Interviewer: How does a binder grip a stretch of protein where acidic side chains, exposed backbone and hydrophobic groups lie side by side? That is the problem at this site on large ribosomal subunit protein eL31 from Candidatus Bathyarchaeota.

The target sequence is: MAKEAEKTREEKAQEAEEVEEEEAISKIEAVEERVYTISLAKAWRAPRPVRTPRAVREIKSFIQRHMKPEEIKIDGKLNEFVWRRSIEKPPRRVRIKAAKDKDGVVWVFLAERAG

The starting nanobody is: AVQLQASGGGFVQPGGSLRLSCAASGFTDSIAAMGWFRQAPGKEREFVSAISILFDKTYYADSVKGRFTISRDNSKNTVYLQMNSLRAEDTATYYCAAGTIFSLDEEYYDYWGQGTQVTVSS

Computed backbone of the complex, before any changes:
């Protein structure tokens, strides 16, 4: 029986995101790339309904301080990771990788665990 | 600490090829980029090529695009620089470098190998 030919809806969605991520990465001509682990603890101090939006803001604020971009673009996979549990329960920390191009645009992606 | 050992330099005629290699050893877990810089006599050291480990991408200086190819051995922290169609202006000391971030700027590379001389007869 060939089970590897069948895929769940979740697996197909994950593959589509990986393809979109790979396409975005391939188009970036980076002049600088960095990895960060960002604490989102401050977002948990916010009122419950705004915790996850605050967590996204904290990621952007961190990148603004450390890489001084002209523009920040958050990859969809990272955004979904931050929102995965609920608007009230963002992760406490997130590991990201960022690429800054010659125009000052910083692209932010969820970092893979140890390679 | 990370240690880099470069090899493969030598003398070659114009149009010839050389392959440089650079092996990294030590505590390499935080290395995010490995690459090559070169310095010709009387000139500042300049970027040649690098691999971004974070994004699995290769980068080249405009002067070497299409002629040089950088690659990495996935089972080892070893990078190679295949240099084809060599020209007199490629004559330089070539340095392997590694850093905890990727950049085109040599300032951001923390670890450097000894140079290896590449001489292309003119």
């Amino acid at each position: 029986m060939a089970k590897e030919a069948e895929k769940t809806r979740e697996e197909k969605a994950q593959e589509a995101e990986e393809v979109e991520e790979e396409e975005a990465i391939s188009k970036i001509e980076a002049v600088e790339e960095r990895v960060y682990t960002i604490s989102l603890a401050k977002a948990w101090r916010a009122p419950r309904p705004v915790r996850t939006p605050r967590a996204v803001r904290e990621i952007k604020s961190f990148i603004q301080r450390h890489m001084k971009p002209e523009e920040i673009k958050i990859d969809g996979k990272l955004n979904e990771f931050v929102w995965r549990r609920s608007i009230e329960k963002p992760p406490r920390r997130v590991r990201i990788k960022a690429a800054k191009d010659k125009d000052g645009v910083v692209w932010v992606f969820l970092a893979e665990r140890a390679g | 600490a990370v240690q880099l050992q470069a090899s493969g330099g030598g003398f070659v005629q114009p149009g010839g090829s050389l392959r440089l290699s650079c092996a990294a050893s030590g505590f390499t877990d935080s290395i995010a980029a490995m690459g090559w810089f070169r310095q010709a006599p009387g000139k500042e050291r300049e970027f040649v090529s690098a691999i971004s480990i974070l994004f699995d991408k290769t980068y080249y200086a405009d002067s070497v695009k299409g002629r040089f190819t950088i690659s990495r051995d996935n089972s080892k922290n070893t990078v190679y620089l295949q240099m084809n169609s060599l020209r007199a202006e490629d004559t330089a000391t070539y340095y392997c470098a590694a850093g905890t971030i990727f950049s085109l700027d040599e300032e951001y590379y923390d670890y450097w190998g000894q140079g290896t001389q590449v001489t292309v007869s003119s």

Designer: The site runs from a helix through a loop into strands, and the nanobody meets it with CDR2 and CDR3. Every structure here is a computed model, and every binding outcome a prediction rather than a measurement. Numbering runs sequentially along each chain, without an antibody scheme.

Interviewer: Take L to I at position 54 and F to L at position 55, in CDR2. L54 lies against target E33, R34 and V35 and makes a backbone hydrogen bond to K97. F55 nestles among target I25, E33, K97, A98, A99 and F109.

Designer: Predicted affinity is much lower, with no reliable pose, so the start remains the working design. Leucine may cover that broad patch less well than a ring, but the substitutions aren't separated here.

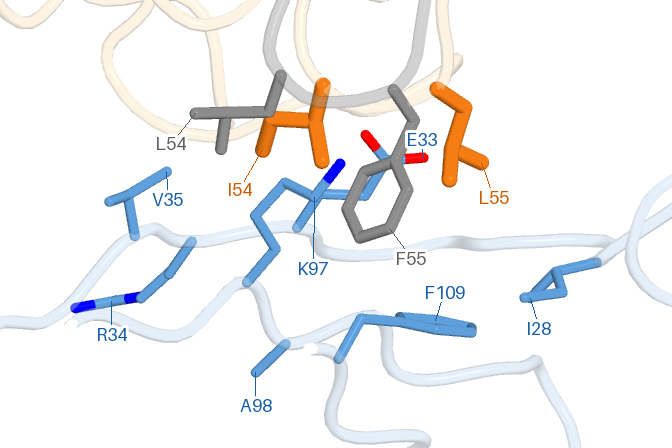
Positions 54 (L to I) and 55 (F to L) near target E33, V35 and F109, with old side chains gray, new ones orange and target residues blue. Only one of the repeated predictions is pictured each time, with dashes for its possible hydrogen bonds; the discussion ignores those that don't recur across predictions.

Interviewer: What about L to F at position 54, with I to L at position 101, a CDR3 residue touching target R34?

Designer: This variant is a far poorer predicted binder and cannot be placed confidently. A ring might crowd position 54, though either substitution could be responsible.

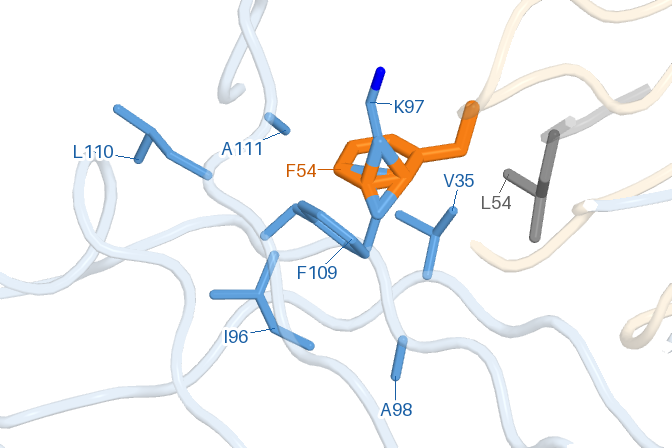
L to F at position 54, near target V35, K97 and F109.

Interviewer: Consider S to R at both positions 52 and 103. S52 hydrogen-bonds to target E33, while S103 only grazes target V31.

Designer: The pair is predicted to impair binding, and the pose is uncertain. Arginine complements an acidic surface in charge, but it may be too long to replace serine's close hydrogen bond.

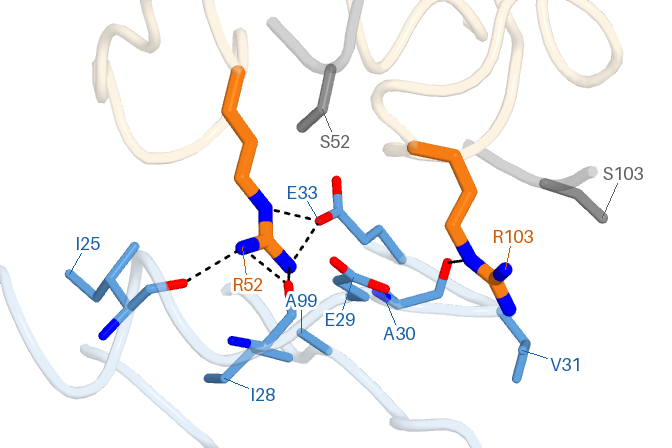
S to R at positions 52 and 103, near target E29, V31 and E33.

Interviewer: Now K to I at position 57, Y to W at 59 and S to V at 103. K57 rests on target I25 and hydrogen-bonds to the backbone of I25, S26 and I28. Y59 covers target E29 and A30, bonding to E33 and the A30 backbone.

Designer: These are expected to reduce affinity sharply, and no dependable pose emerges. Losing the lysine amine and tyrosine hydroxyl plausibly costs hydrogen bonds, though the blame can't be divided.

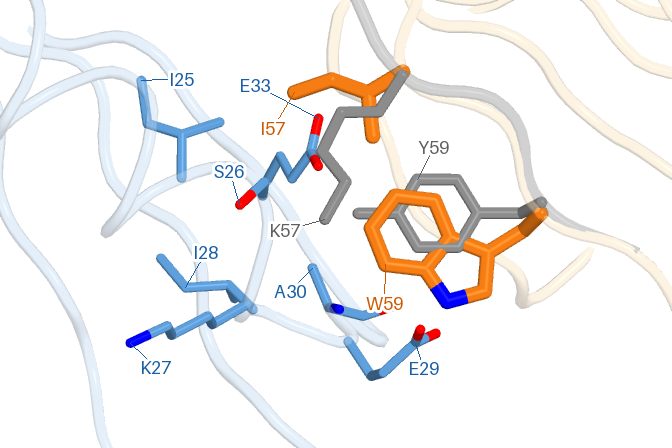
K to I at position 57 and Y to W at 59, overlaid on the earlier pose near target I25, I28 and E33.

Interviewer: And L to I at position 54, beside target E33 through V35, with I to Q at position 101, beside target R34?

Designer: Predicted affinity is higher, and this becomes the working design. I54 contacts target E33, R34, V35 and K97, without the backbone hydrogen bond, and Q101 stays against R34. Binder Y59 loses its bond to target A30, and binder F102 its contact there. Glutamine may suit a charged neighbor better, but the contacts don't clearly explain the gain.

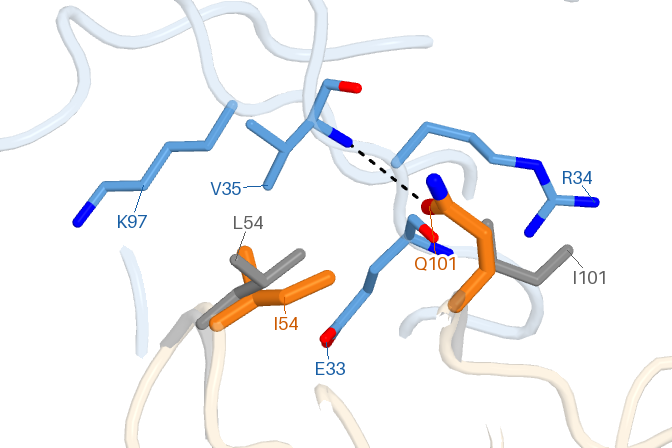
L to I at position 54 and I to Q at 101, with target E33, R34, V35 and K97.

Interviewer: What does L to R at position 104 do? This CDR3 leucine leans on target V31, and their backbones share a hydrogen bond.

Designer: It is predicted to boost binding and is carried forward. R104 keeps both interactions, adding a salt bridge to target E29 and a hydrogen bond to the A30 backbone. Binder K65 also pairs with E29, and binder F102 gains contact with A30 and V31, while I54 leaves target R34. Arginine's hydrocarbon stem probably stands in for leucine while its charged tip reaches polar partners.

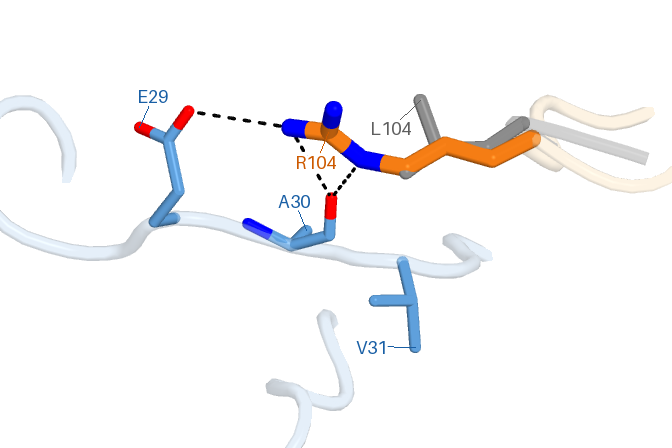
L to R at position 104, with target E29, A30 and V31.

Interviewer: Next is I to E at position 54 with K to V at 57. I54 now touches target V35 and K97, and K57 holds the backbone around the end of the target helix.

Designer: Predicted affinity is far lower, with no trustworthy pose. Valine's side chain cannot donate hydrogen bonds, and glutamate may sit badly against hydrophobic V35. Either could matter.

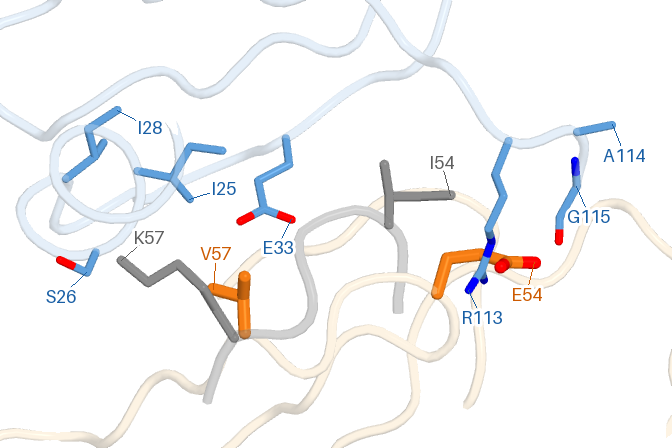
I to E at position 54 and K to V at 57, overlaid on the earlier pose near target I25, S26 and I28.

Interviewer: How about F to L at position 55 alone, where the ring spans target I25, E33, K97 through A99 and F109?

Designer: That is predicted to diminish binding greatly, leaving the pose unresolved. Leucine is hydrophobic too, so the patch probably needs the breadth of a flat ring.

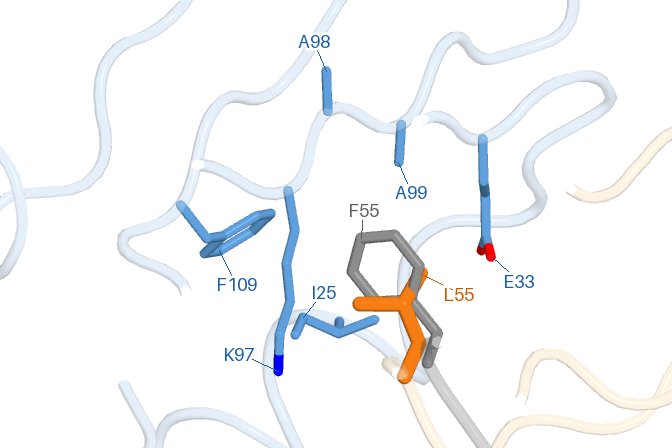
F to L at position 55, near target I25, K97, A99 and F109.

Interviewer: What about I to L at position 54, by target V35 and K97, with K to S at 57, by the helix backbone?

Designer: That is a much poorer predicted binder, again without a settled pose. The start accommodates L54, so suspicion falls on serine, probably too short to reach the backbone carbonyls.

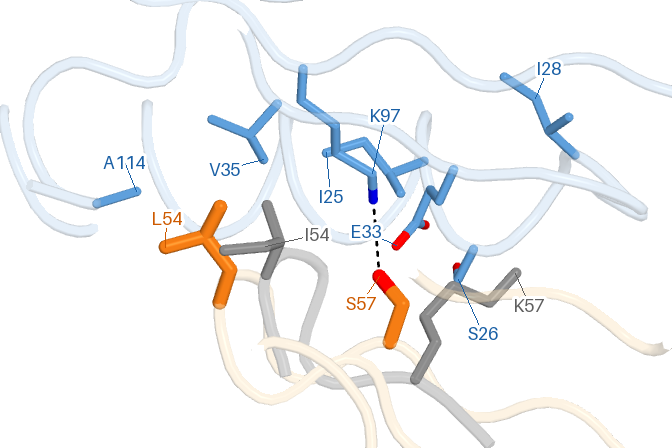
I to L at position 54 and K to S at 57, near target I25, S26, I28 and V35.

Interviewer: Take I to V at position 53, Q to P at 101 and R to L at 104. I53 has no consistent target contact, Q101 now touches and hydrogen-bonds to target R34, and R104 engages target E29 through V31.

Designer: Together they are expected to reduce affinity substantially. V53 still has no regular partner, P101 touches R34 without the hydrogen bond, and L104 merely brushes A30 and V31. Binder K57 and Y59 also lose some packing. The missing salt bridge and hydrogen bonds are likely costs, and proline may distort the loop.

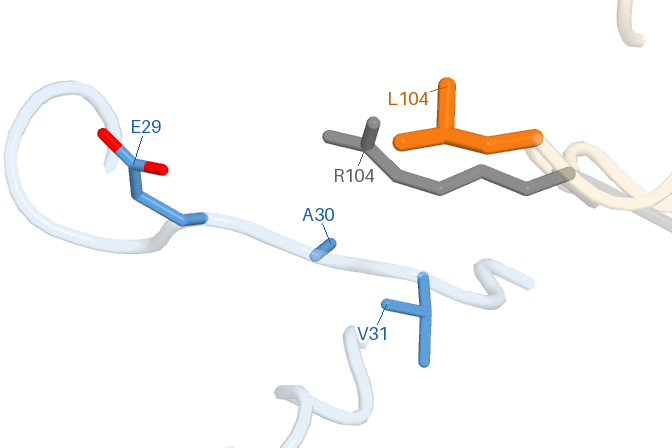
R to L at position 104, with target E29, A30 and V31.

Interviewer: And S to N at position 52, the partner of target E33, with S to L at 103, which skims target V31 and E32?

Designer: Predicted affinity is much lower, and the binder cannot be reliably placed. As with arginine, a larger residue may not fit at position 52, although position 103 changes in both variants.

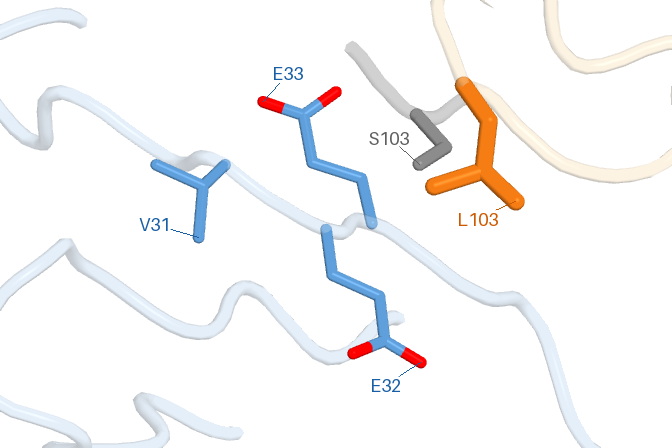
S to L at position 103, near target V31, E32 and E33.

Interviewer: At that same light contact, what does S to N at position 103 do alone?

Designer: Predicted affinity is essentially unchanged, so the working design keeps serine. N103 settles against target E32 and binder I54 regains target R34, but these contacts apparently add little.

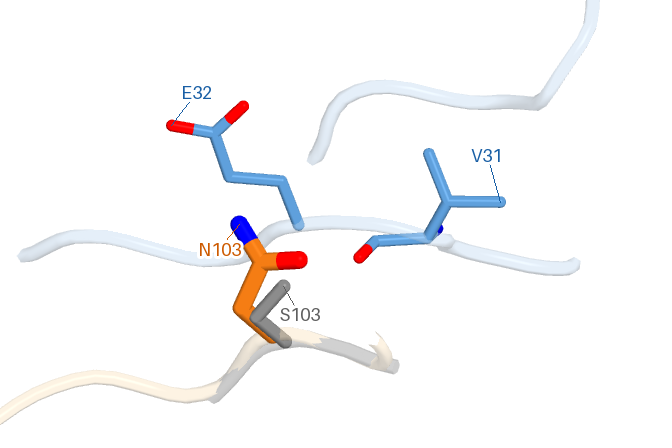
S to N at position 103, with target V31 and E32.

Interviewer: Consider F to Y at position 55, in the patch around target F109, with F to E at 102. F102 lies along target A30 through E33, pairing its backbone with that of E33.

Designer: This is predicted to impair binding severely, with no credible pose. Glutamate may be repelled by target E32 and E33, and tyrosine's hydroxyl may be costly to bury.

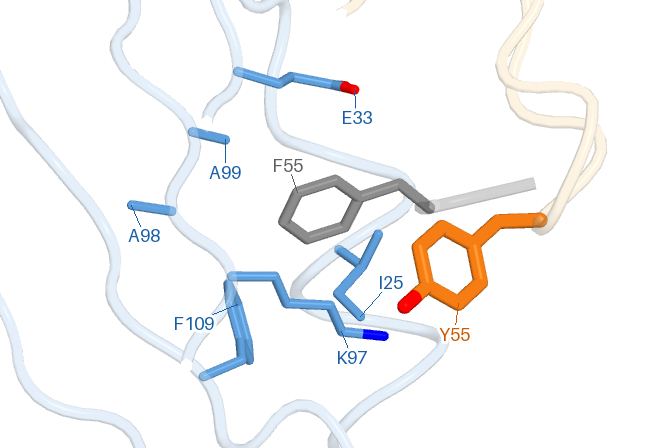
F to Y at position 55, overlaid on the earlier pose near target I25, A99 and F109.

Interviewer: And F to K at position 102 alone, along that same stretch?

Designer: It makes a far poorer predicted binder, whose pose is uncertain. Even a complementary charge doesn't replace the ring, which suggests that packing is what counts here.

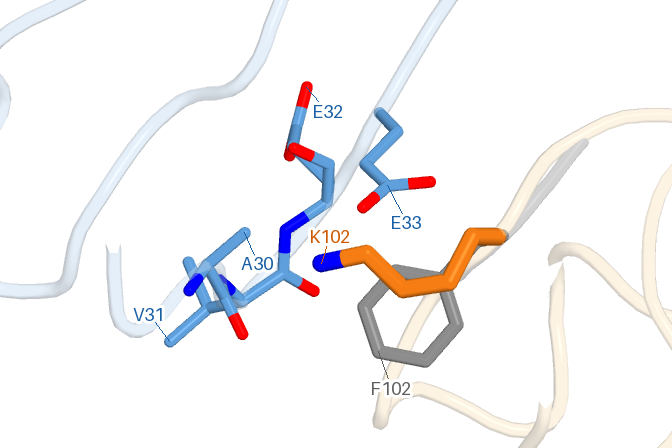
F to K at position 102, overlaid on the earlier pose along target A30 through E33.

Interviewer: At those two ring contacts, what about F to K at position 55 and F to M at 102?

Designer: They are predicted to diminish binding sharply, and no clear pose forms. Lysine would bring charge into a largely hydrophobic patch, and flexible methionine may pack less well than a ring. Their effects aren't separated.

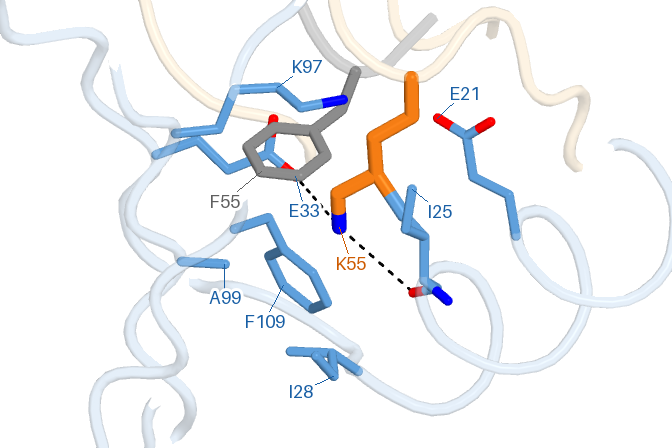
F to K at position 55, near target I25, E33, K97 and F109.

Interviewer: Now I to W at position 53, S to N at 103 and E to S at 106. S103 grazes target V31 and E32, while the others make no lasting target contact.

Designer: The combination is predicted to improve binding and becomes the working design. N103 rests on E32 and binder I54 returns to target R34, while W53 and S106 still lack consistent contacts. Asparagine alone is neutral, so the other substitutions presumably contribute, perhaps through loop shape or less negative charge. The contacts don't explain it.

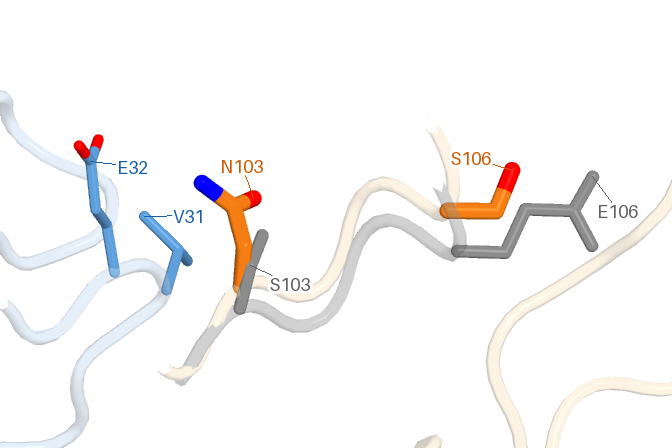
S to N at position 103 and E to S at 106, with target V31 and E32.

Interviewer: What about F to W at position 55, amid target I25, A99 and F109, with N to Y at 103, against target E32?

Designer: Predicted affinity is about the same, so neither is kept. W55 retains the ring's contacts and hydrogen-bonds to target E21, while Y103 touches target E32 and R34. Binder Q101 gains a bond to the target V35 backbone, and binder F102 loses target A30. Larger rings seem tolerated in this pairing, without net benefit.

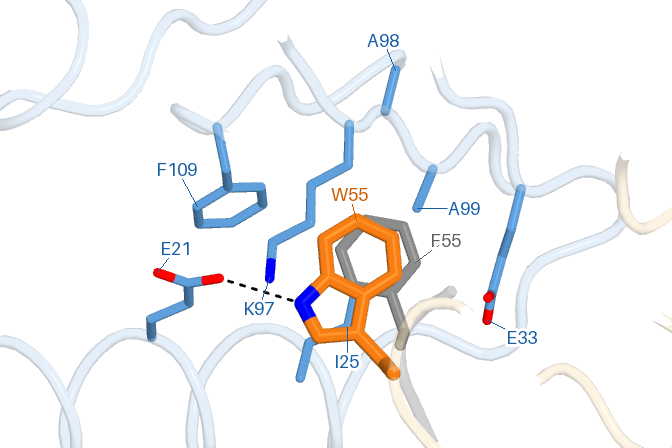
F to W at position 55, with target E21, I25, K97 and F109.

Interviewer: Which design comes out best overall?

Designer: The working design, carrying I to W at position 53, L to I at 54, I to Q at 101, S to N at 103, L to R at 104 and E to S at 106. It is a far better predicted binder than the start, with moderate confidence in its modeled interface.

Its sequence is: AVQLQASGGGFVQPGGSLRLSCAASGFTDSIAAMGWFRQAPGKEREFVSAISWIFDKTYYADSVKGRFTISRDNSKNTVYLQMNSLRAEDTATYYCAAGTQFNRDSEYYDYWGQGTQVTVSS

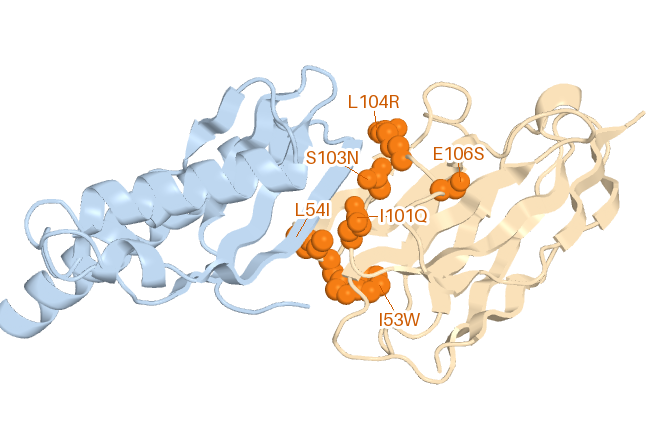
The whole final complex, with the target pale blue, the binder pale orange and side chains that differ from the start as orange spheres.

Interviewer: So what does this target want from a binder?

Designer: The predictions favor two aromatic anchors: position 55 against target I25, K97 through A99 and F109, and position 102 along target A30 through E33. Around them, they favor keeping the binder's hydrogen-bond donors, small S52 and Y59 for target E33 and long K57 for the backbone near the helix, though that evidence comes from combined substitutions.

Arginine is preferred over leucine at 104, where it holds target A30 and V31, although its salt bridge to E29 is absent from the final model. Binder I54 and Q101 are favored as a pair near target R34, while position 103 accepts serine or asparagine. The predictions argue against leucine at 55, charge at either anchor, and variants that replace those donors.